User: What surface of this HIRAN domain-containing protein from Mortierellaceae does the minibinder cover?

Target: MKQAGPPTIPKSIKRFISIDYYDKLDAAGKEIYLKGVKDAVEKLDEMAENILVDKYTSLNLAPFAMDITFVGMQFRGRHAFRESDVVTLERDFLNEYDEYAVKVLVEKGGQKVHVAYVTKDDAKALRRYRDFEKAPLQFLKIFPQSARYRITIQ

Starting binder: SKKKLFKKRRKLVKLLLYSFEHYSFLVQKGLNSKKAKKEVEKVLKEVSKVFSPSEKIELYAQIYNQFLENGDKENADRFSKLIEEYQ

Folding the sequences together gives this model.
Amino acid sequence: MKQAGPPTIPKSIKRFISIDYYDKLDAAGKEIYLKGVKDAVEKLDEMAENILVDKYTSLNLAPFAMDITFVGMQFRGRHAFRESDVVTLERDFLNEYDEYAVKVLVEKGGQKVHVAYVTKDDAKALRRYRDFEKAPLQFLKIFPQSARYRITIQ
Amino acid sequence: SKKKLFKKRRKLVKLLLYSFEHYSFLVQKGLNSKKAKKEVEKVLKEVSKVFSPSEKIELYAQIYNQFLENGDKENADRFSKLIEEYQ
């Protein structure tokens, strides 16, 4: 009966491991090496996503659209969204509960006023698109405690 | 399809980053890097099949900036040289 090889090397990083180098390390060294490779792969995945969100790796994609929902207006002055509103999105990197939170700003008298948040699920979907803050927004409809817009990302 | 092309490009960008990082590690440790170098060359050829020359220059410039921001000067230099080959 053939046994699997010696390592507990995760499949996700196996092809980026030098087995010859790994085999020469003691147990502590093996752990450090594997952690280092895992951390590097995670960093490279982040780099790849940043690059893919930039416009040139998606140049051949048509603009895609998704419907997103704004909530929380009842806590921020009860703004009633209208088609005529000039709406922009802004990442709220300093949000203590959700670093990926997205603020909804409405232009009032030449100032941008924070009136709502994008829902957590929609904000999570947007996080991978670096330029979503510049993307056009189209008013769709309003509900008692939410508003629905279409965002088109190029 | 456009979705299929995007998935292919995403896979290649990841593979490009992974192959350079692995190759750089082996070189830095003084280990046998011939196989890793051949993998880098293979991935670069695949990138050329999917990205136009102008798209490649922009891609390589973005990778260069990312490696610089992360303090990986060796890989940043490798991508700088790739960009120079197109100028």

Reply: It covers a mostly helical surface. The target's Leu44, Met47, Ala48, Ile51 and Leu52 form a nonpolar strip bordered by Asp45, Glu49 and Lys55, with Phe16, Tyr21 and Tyr33 toward one end. The binder's first and third helices make most of the contacts. All structures and outcomes here are model predictions, untested by experiment.

User: What does the binder mutant Phe67→Val/Asn70→Phe do? In the third helix, Phe67 rests against target Leu44 and Met47, while Asn70 grazes Lys43 and Met47.

Reply: It is a poorer predicted binder, with no reliable pose. Valine may be too short to cover the nonpolar strip, or the new ring may crowd it.

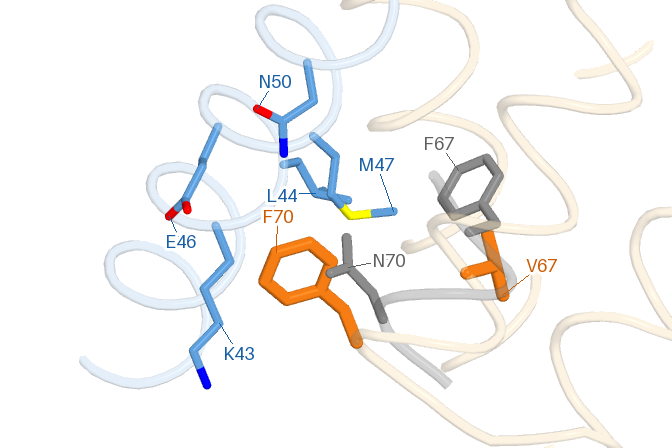
Phe67→Val/Asn70→Phe near target Leu44 and Met47, with old side chains gray, new ones orange and target residues blue. Dashes in these pictures mark polar contacts in a single prediction; a bond that most other predictions lack is treated as absent in the text.

User: And Glu21→Tyr/Gln62→Asp? Glu21, in the first helix, touches target Leu44; Gln62, in the third, touches Ile51.

Reply: This is a better predicted binder and becomes the incumbent, the design to beat. Tyr21 covers target Ala40 and Leu44, while Asp62 keeps Ile51 and adds a salt bridge to Lys55. Replacing a charge on a nonpolar patch and pairing one at its edge could both help.

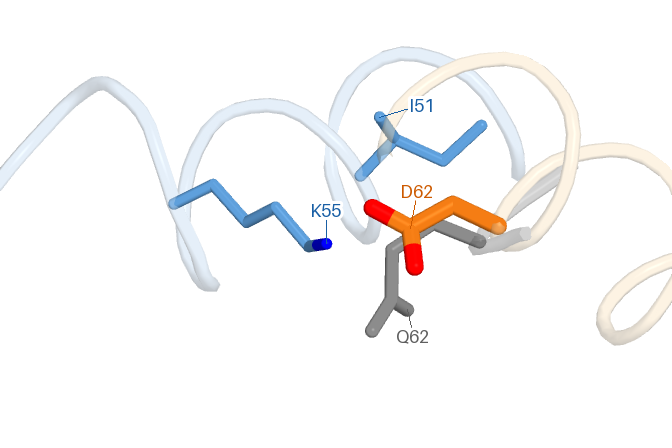
Gln62→Asp beside target Ile51 and Lys55, with the old binder overlaid on the new pose.

User: What about Lys14→Glu/Leu31→Ile? Lys14, in the first helix, touches target Ala48 and pairs with Glu49; Leu31, in a loop, meets target Tyr21.

Reply: The mutant is a much poorer predicted binder, with uncertain placement. Glutamate would face the target's acidic Asp45 and Glu49, so repulsion is plausible, though the loop mutation may contribute.

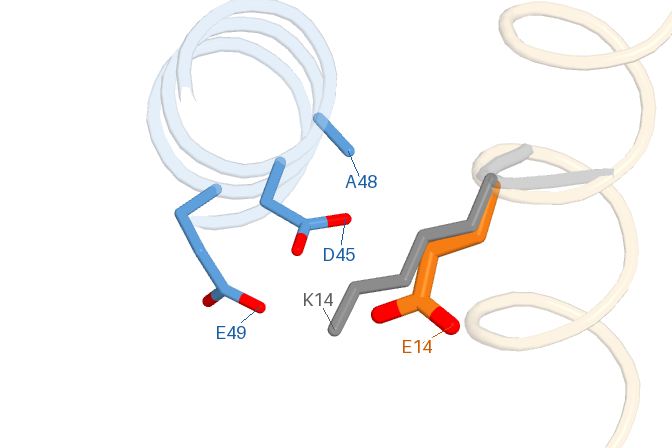
Lys14→Glu overlaid on the earlier pose, near target Asp45 and Glu49.

User: How does Val13→Ser/Phe67→Met fare? Val13 sits against target Ala48, and Phe67 against Met47.

Reply: It is a much poorer predicted binder and finds no dependable pose. Serine puts a hydroxyl on a nonpolar surface and methionine replaces a rigid ring with a flexible chain; either could loosen the fit.

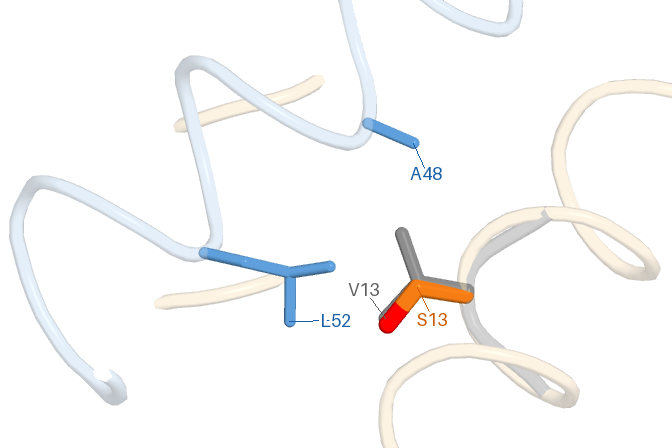
Val13→Ser overlaid on the earlier pose, near target Ala48 and Leu52.

User: And Tyr21→Gln/Leu59→Gln? The binder's Tyr21 covers target Ala40 and Leu44, while its third-helix Leu59 brushes Ile51.

Reply: That gives a much poorer predicted binder, with its position unresolved. Two polar amides probably replace the nonpolar surface badly.

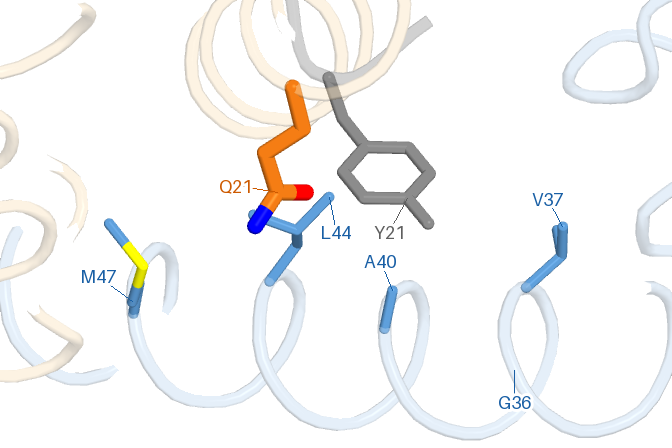
Tyr21→Gln overlaid on the earlier pose, near target Ala40 and Leu44.

User: What of Lys14→Tyr/Glu58→Gln? Lys14 forms a salt bridge with target Glu49, and third-helix Glu58 forms one with Lys55.

Reply: The result is a better predicted binder and the new incumbent. In a shifted pose, Tyr14 lies across target Asp45, Ala48 and Leu52 and hydrogen-bonds to Glu49, while Gln58 only skims Lys55. The ring's broader coverage may outweigh both lost salt bridges.

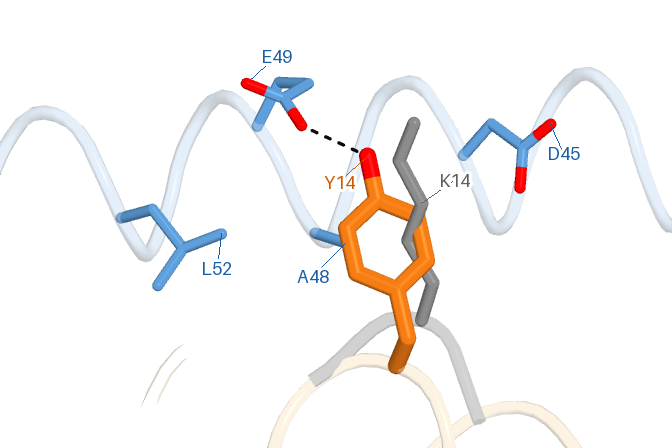
Lys14→Tyr among target Asp45, Ala48, Glu49 and Leu52.

User: And Tyr18→Arg/Lys29→Arg, both in the first helix? Tyr18 touches target Phe16 and Leu44 and hydrogen-bonds to Asp45; Lys29 leans on target Tyr21.

Reply: It is a comparable predicted binder, so the incumbent stays. The pose shifts, with Arg18 touching target Phe16 and Val41 and forming a salt bridge to Asp45, while Arg29 holds no lasting contact. Arginine seems able to supply tyrosine's mix of packing and hydrogen bonding here.

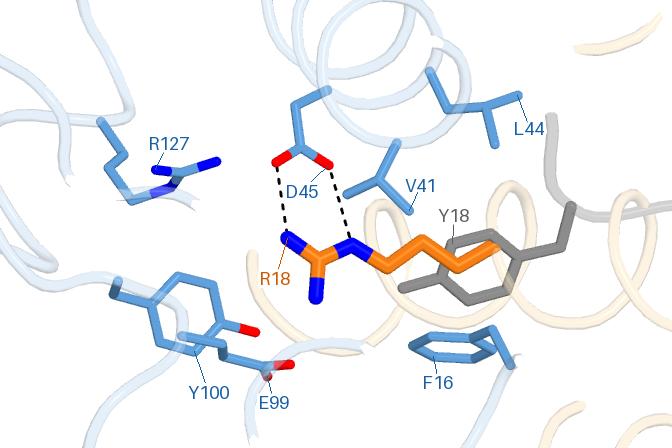
Tyr18→Arg near target Phe16, Val41 and Asp45.

User: How about Tyr14→Val/Phe25→His? Tyr14 spans target Asp45 to Leu52, and first-helix Phe25 meets target Tyr21 and Tyr33.

Reply: This one is a poorer predicted binder. The pose moves, Val14 scarcely reaches target Ala48, and His25 hydrogen-bonds to Tyr33 but loses target Tyr21. The new bond apparently cannot repay the lost packing.

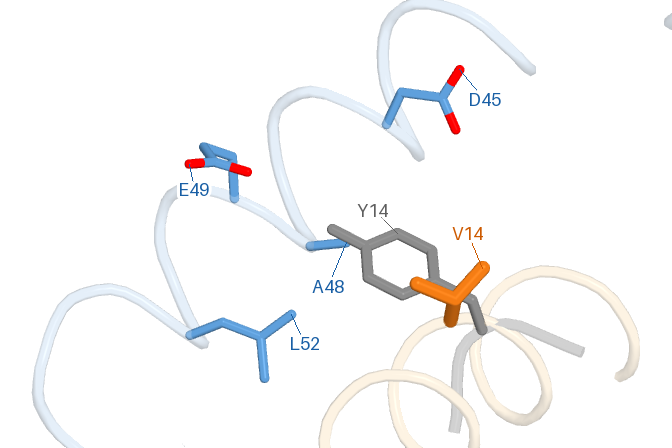
Tyr14→Val near target Ala48 and Glu49.

User: And Leu17→Gln/Asn70→Val? Leu17, in the first helix, lies on target Met47 and Ala48; Asn70 just reaches Lys43 and Met47.

Reply: It is a much poorer predicted binder, lacking a trustworthy pose. Burying an amide against the nonpolar strip is a likely cost, although valine also suits helices poorly.

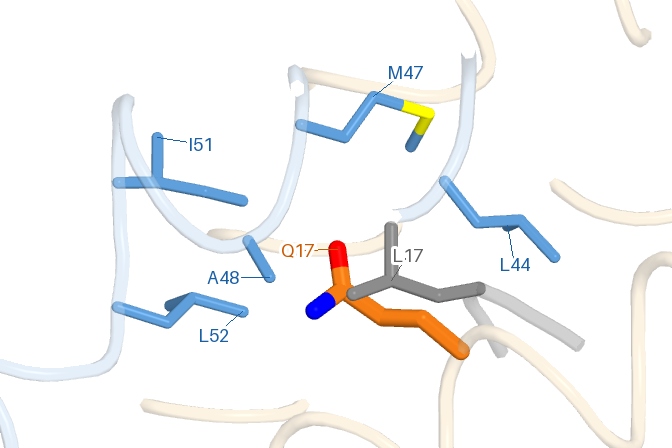
Leu17→Gln near target Leu44, Met47 and Ala48.

User: What does Tyr21→Phe/Leu59→Lys do? The binder's Tyr21 now contacts target Phe16, Ala40 and Leu44, and its Leu59 grazes Ile51 and Lys55.

Reply: It yields a much poorer predicted binder with no clear placement. The new lysine may repel target Lys55. The missing hydroxyl could matter too, though no hydrogen bond points to that.

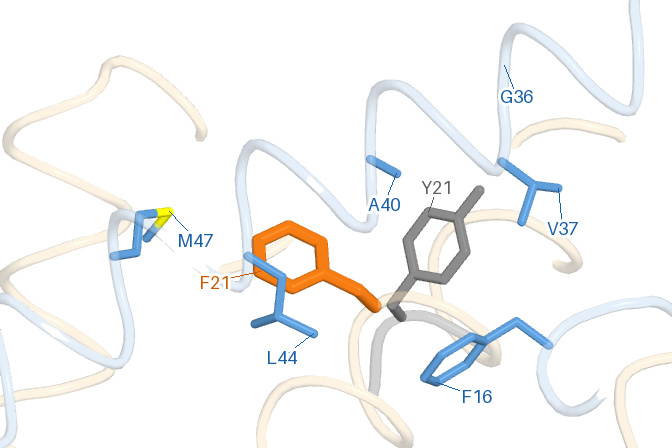
Tyr21→Phe near target Phe16, Ala40 and Leu44.

User: And Gln66→Val/Phe67→Leu? Gln66 touches target Met47, Asn50 and Ile51, hydrogen-bonding to Asn50; Phe67 adjoins Met47.

Reply: The mutant is a much poorer predicted binder, and its pose is uncertain. Valine cannot make that hydrogen bond, and leucine may cover target Met47 less well.

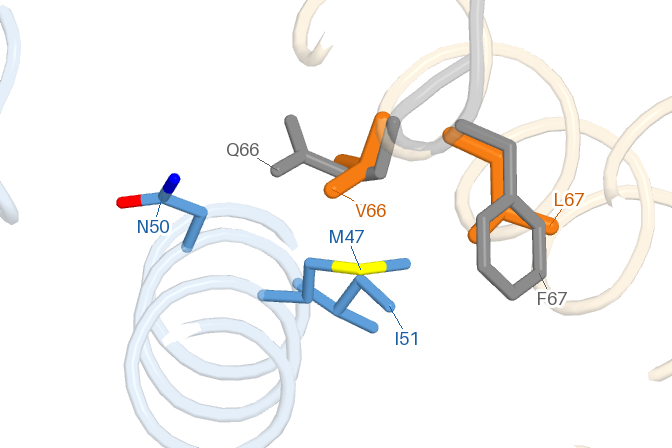
Gln66→Val/Phe67→Leu overlaid on the earlier pose, near target Met47, Asn50 and Ile51.

User: What about Leu17→Ala/Leu31→Phe? Leu17 covers target Met47 and Ala48, and Leu31 touches target Tyr21.

Reply: This is a much poorer predicted binder, without a credible pose. Alanine probably leaves a gap mid-interface, and the bulkier loop residue may also fit badly.

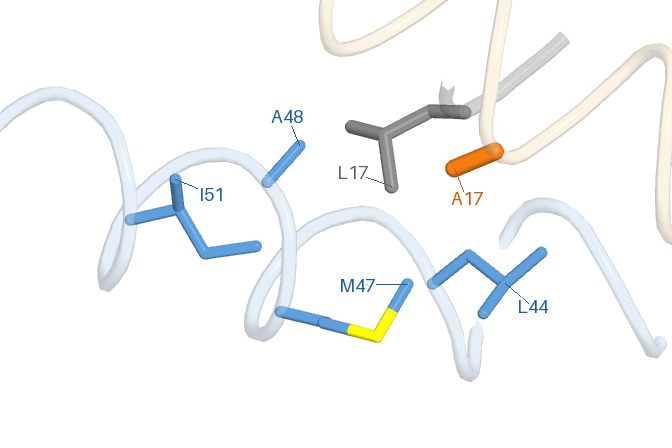
Leu17→Ala near target Met47 and Ala48.

User: And Tyr18→Leu/Gln66→Asn? Tyr18 hydrogen-bonds to target Asp45, and Gln66 to Asn50.

Reply: It is a much poorer predicted binder that cannot be placed with confidence. Leucine, unlike tyrosine or arginine, offers target Asp45 no partner, and asparagine may fall short of Asn50.

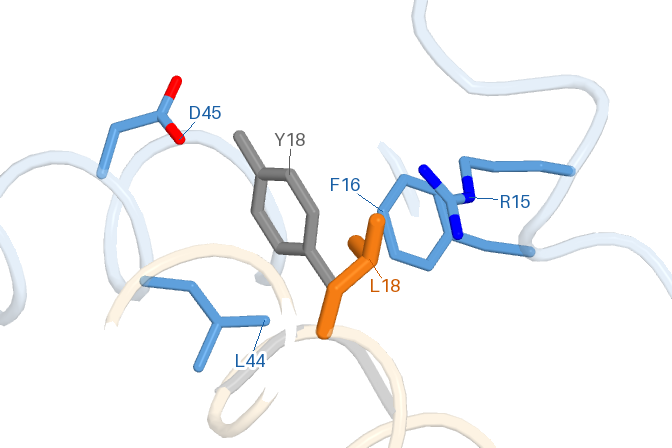
Tyr18→Leu overlaid on the earlier pose, near target Phe16 and Asp45.

User: How does Arg10→Met/Asn70→Asp compare? First-helix Arg10 pairs with target Glu49, touches Leu52 and lies near the like-charged Arg128; Asn70 skims Lys43 and Met47.

Reply: It is a much poorer predicted binder, with no settled pose. Losing the salt bridge may cost more than easing the repulsion gains, but Asp70 could share the blame.

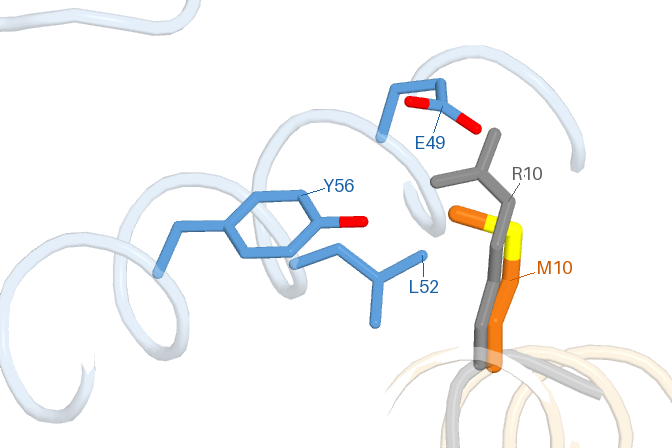
Arg10→Met overlaid on the earlier pose, near target Glu49 and Leu52.

User: And Arg9→Tyr/His22→Ile, in the first helix? Arg9 makes only glancing contact with target Leu59, as His22 does with Phe16.

Reply: This mutant is a much better predicted binder and takes over as incumbent. Tyr9 rests on target Leu52 and Lys55, and Ile22 on Phe16. As the pose shifts, the binder's Phe6 gains target Leu52 and Leu59, and its Lys2 hydrogen-bonds to that Leu59's backbone. Firmer nonpolar packing toward both ends of the helix probably explains the gain.

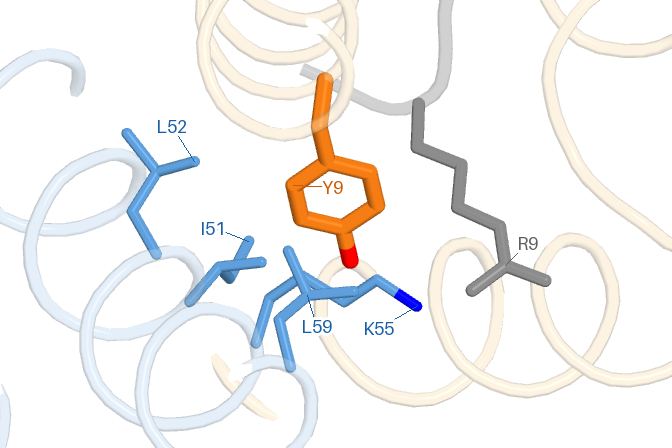
Arg9→Tyr near target Leu52 and Lys55.

User: What about Leu17→Ala/Tyr18→Lys? Leu17 lies on target Met47 and Ala48; Tyr18 touches Arg15, Phe16 and Leu44 and hydrogen-bonds to Asp45.

Reply: It is a much poorer predicted binder. It adopts a different pose, with Ala17 against target Phe16 and Val37, and Lys18 hydrogen-bonded to target Tyr21. Removing two central side chains likely undoes the original fit.

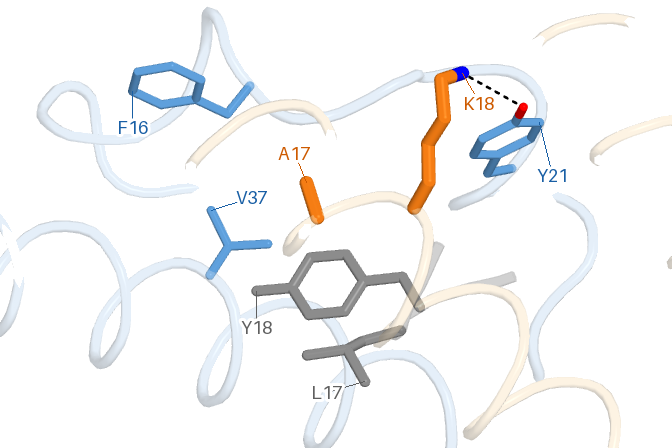
Leu17→Ala/Tyr18→Lys near target Phe16, Tyr21 and Val37, with the old binder overlaid on the new pose.

User: Which design comes out best?

Reply: The incumbent, a much better predicted binder than the start, with a confidently modelled interface. It carries Arg9→Tyr/Lys14→Tyr/Glu21→Tyr/His22→Ile/Glu58→Gln/Gln62→Asp.

Final binder: SKKKLFKKYRKLVYLLLYSFYIYSFLVQKGLNSKKAKKEVEKVLKEVSKVFSPSEKIQLYADIYNQFLENGDKENADRFSKLIEEYQ

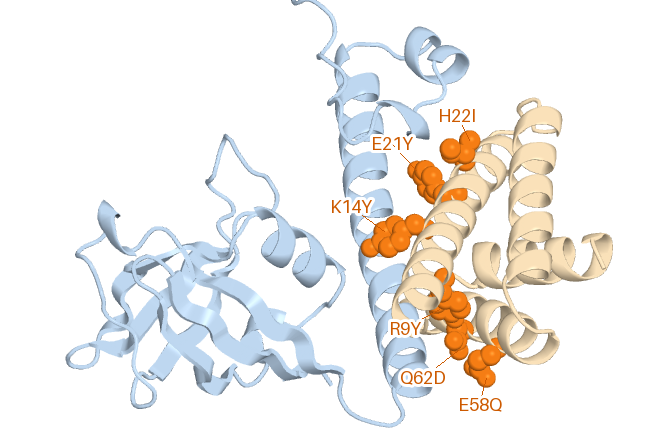
The final complex, with the target pale blue, the binder pale orange and the mutated side chains as orange spheres.

User: So what does this target want from a binder?

Reply: The predictions favor a helix with a long nonpolar face, though every mutation came paired, so individual roles are inferred. The binder's Val13 and Leu17 cover the strip around target Ala48, tyrosines at 9, 14 and 21 widen that coverage, and Phe6, Ile22 and Phe25 hold the ends. From the third helix, Phe67 covers target Met47.

At the borders, they favor matched polar partners: binder Arg10 and Tyr14 for target Glu49, tyrosine or arginine at 18 for Asp45, Gln66 for Asn50, and a nearby acid for Lys55, which binder Glu55 supplies in the final pose. They disfavor small or polar side chains at binder positions 13 and 17, losing the ring at 67, an acid at 14, and polar or positive replacements for the binder's Leu59.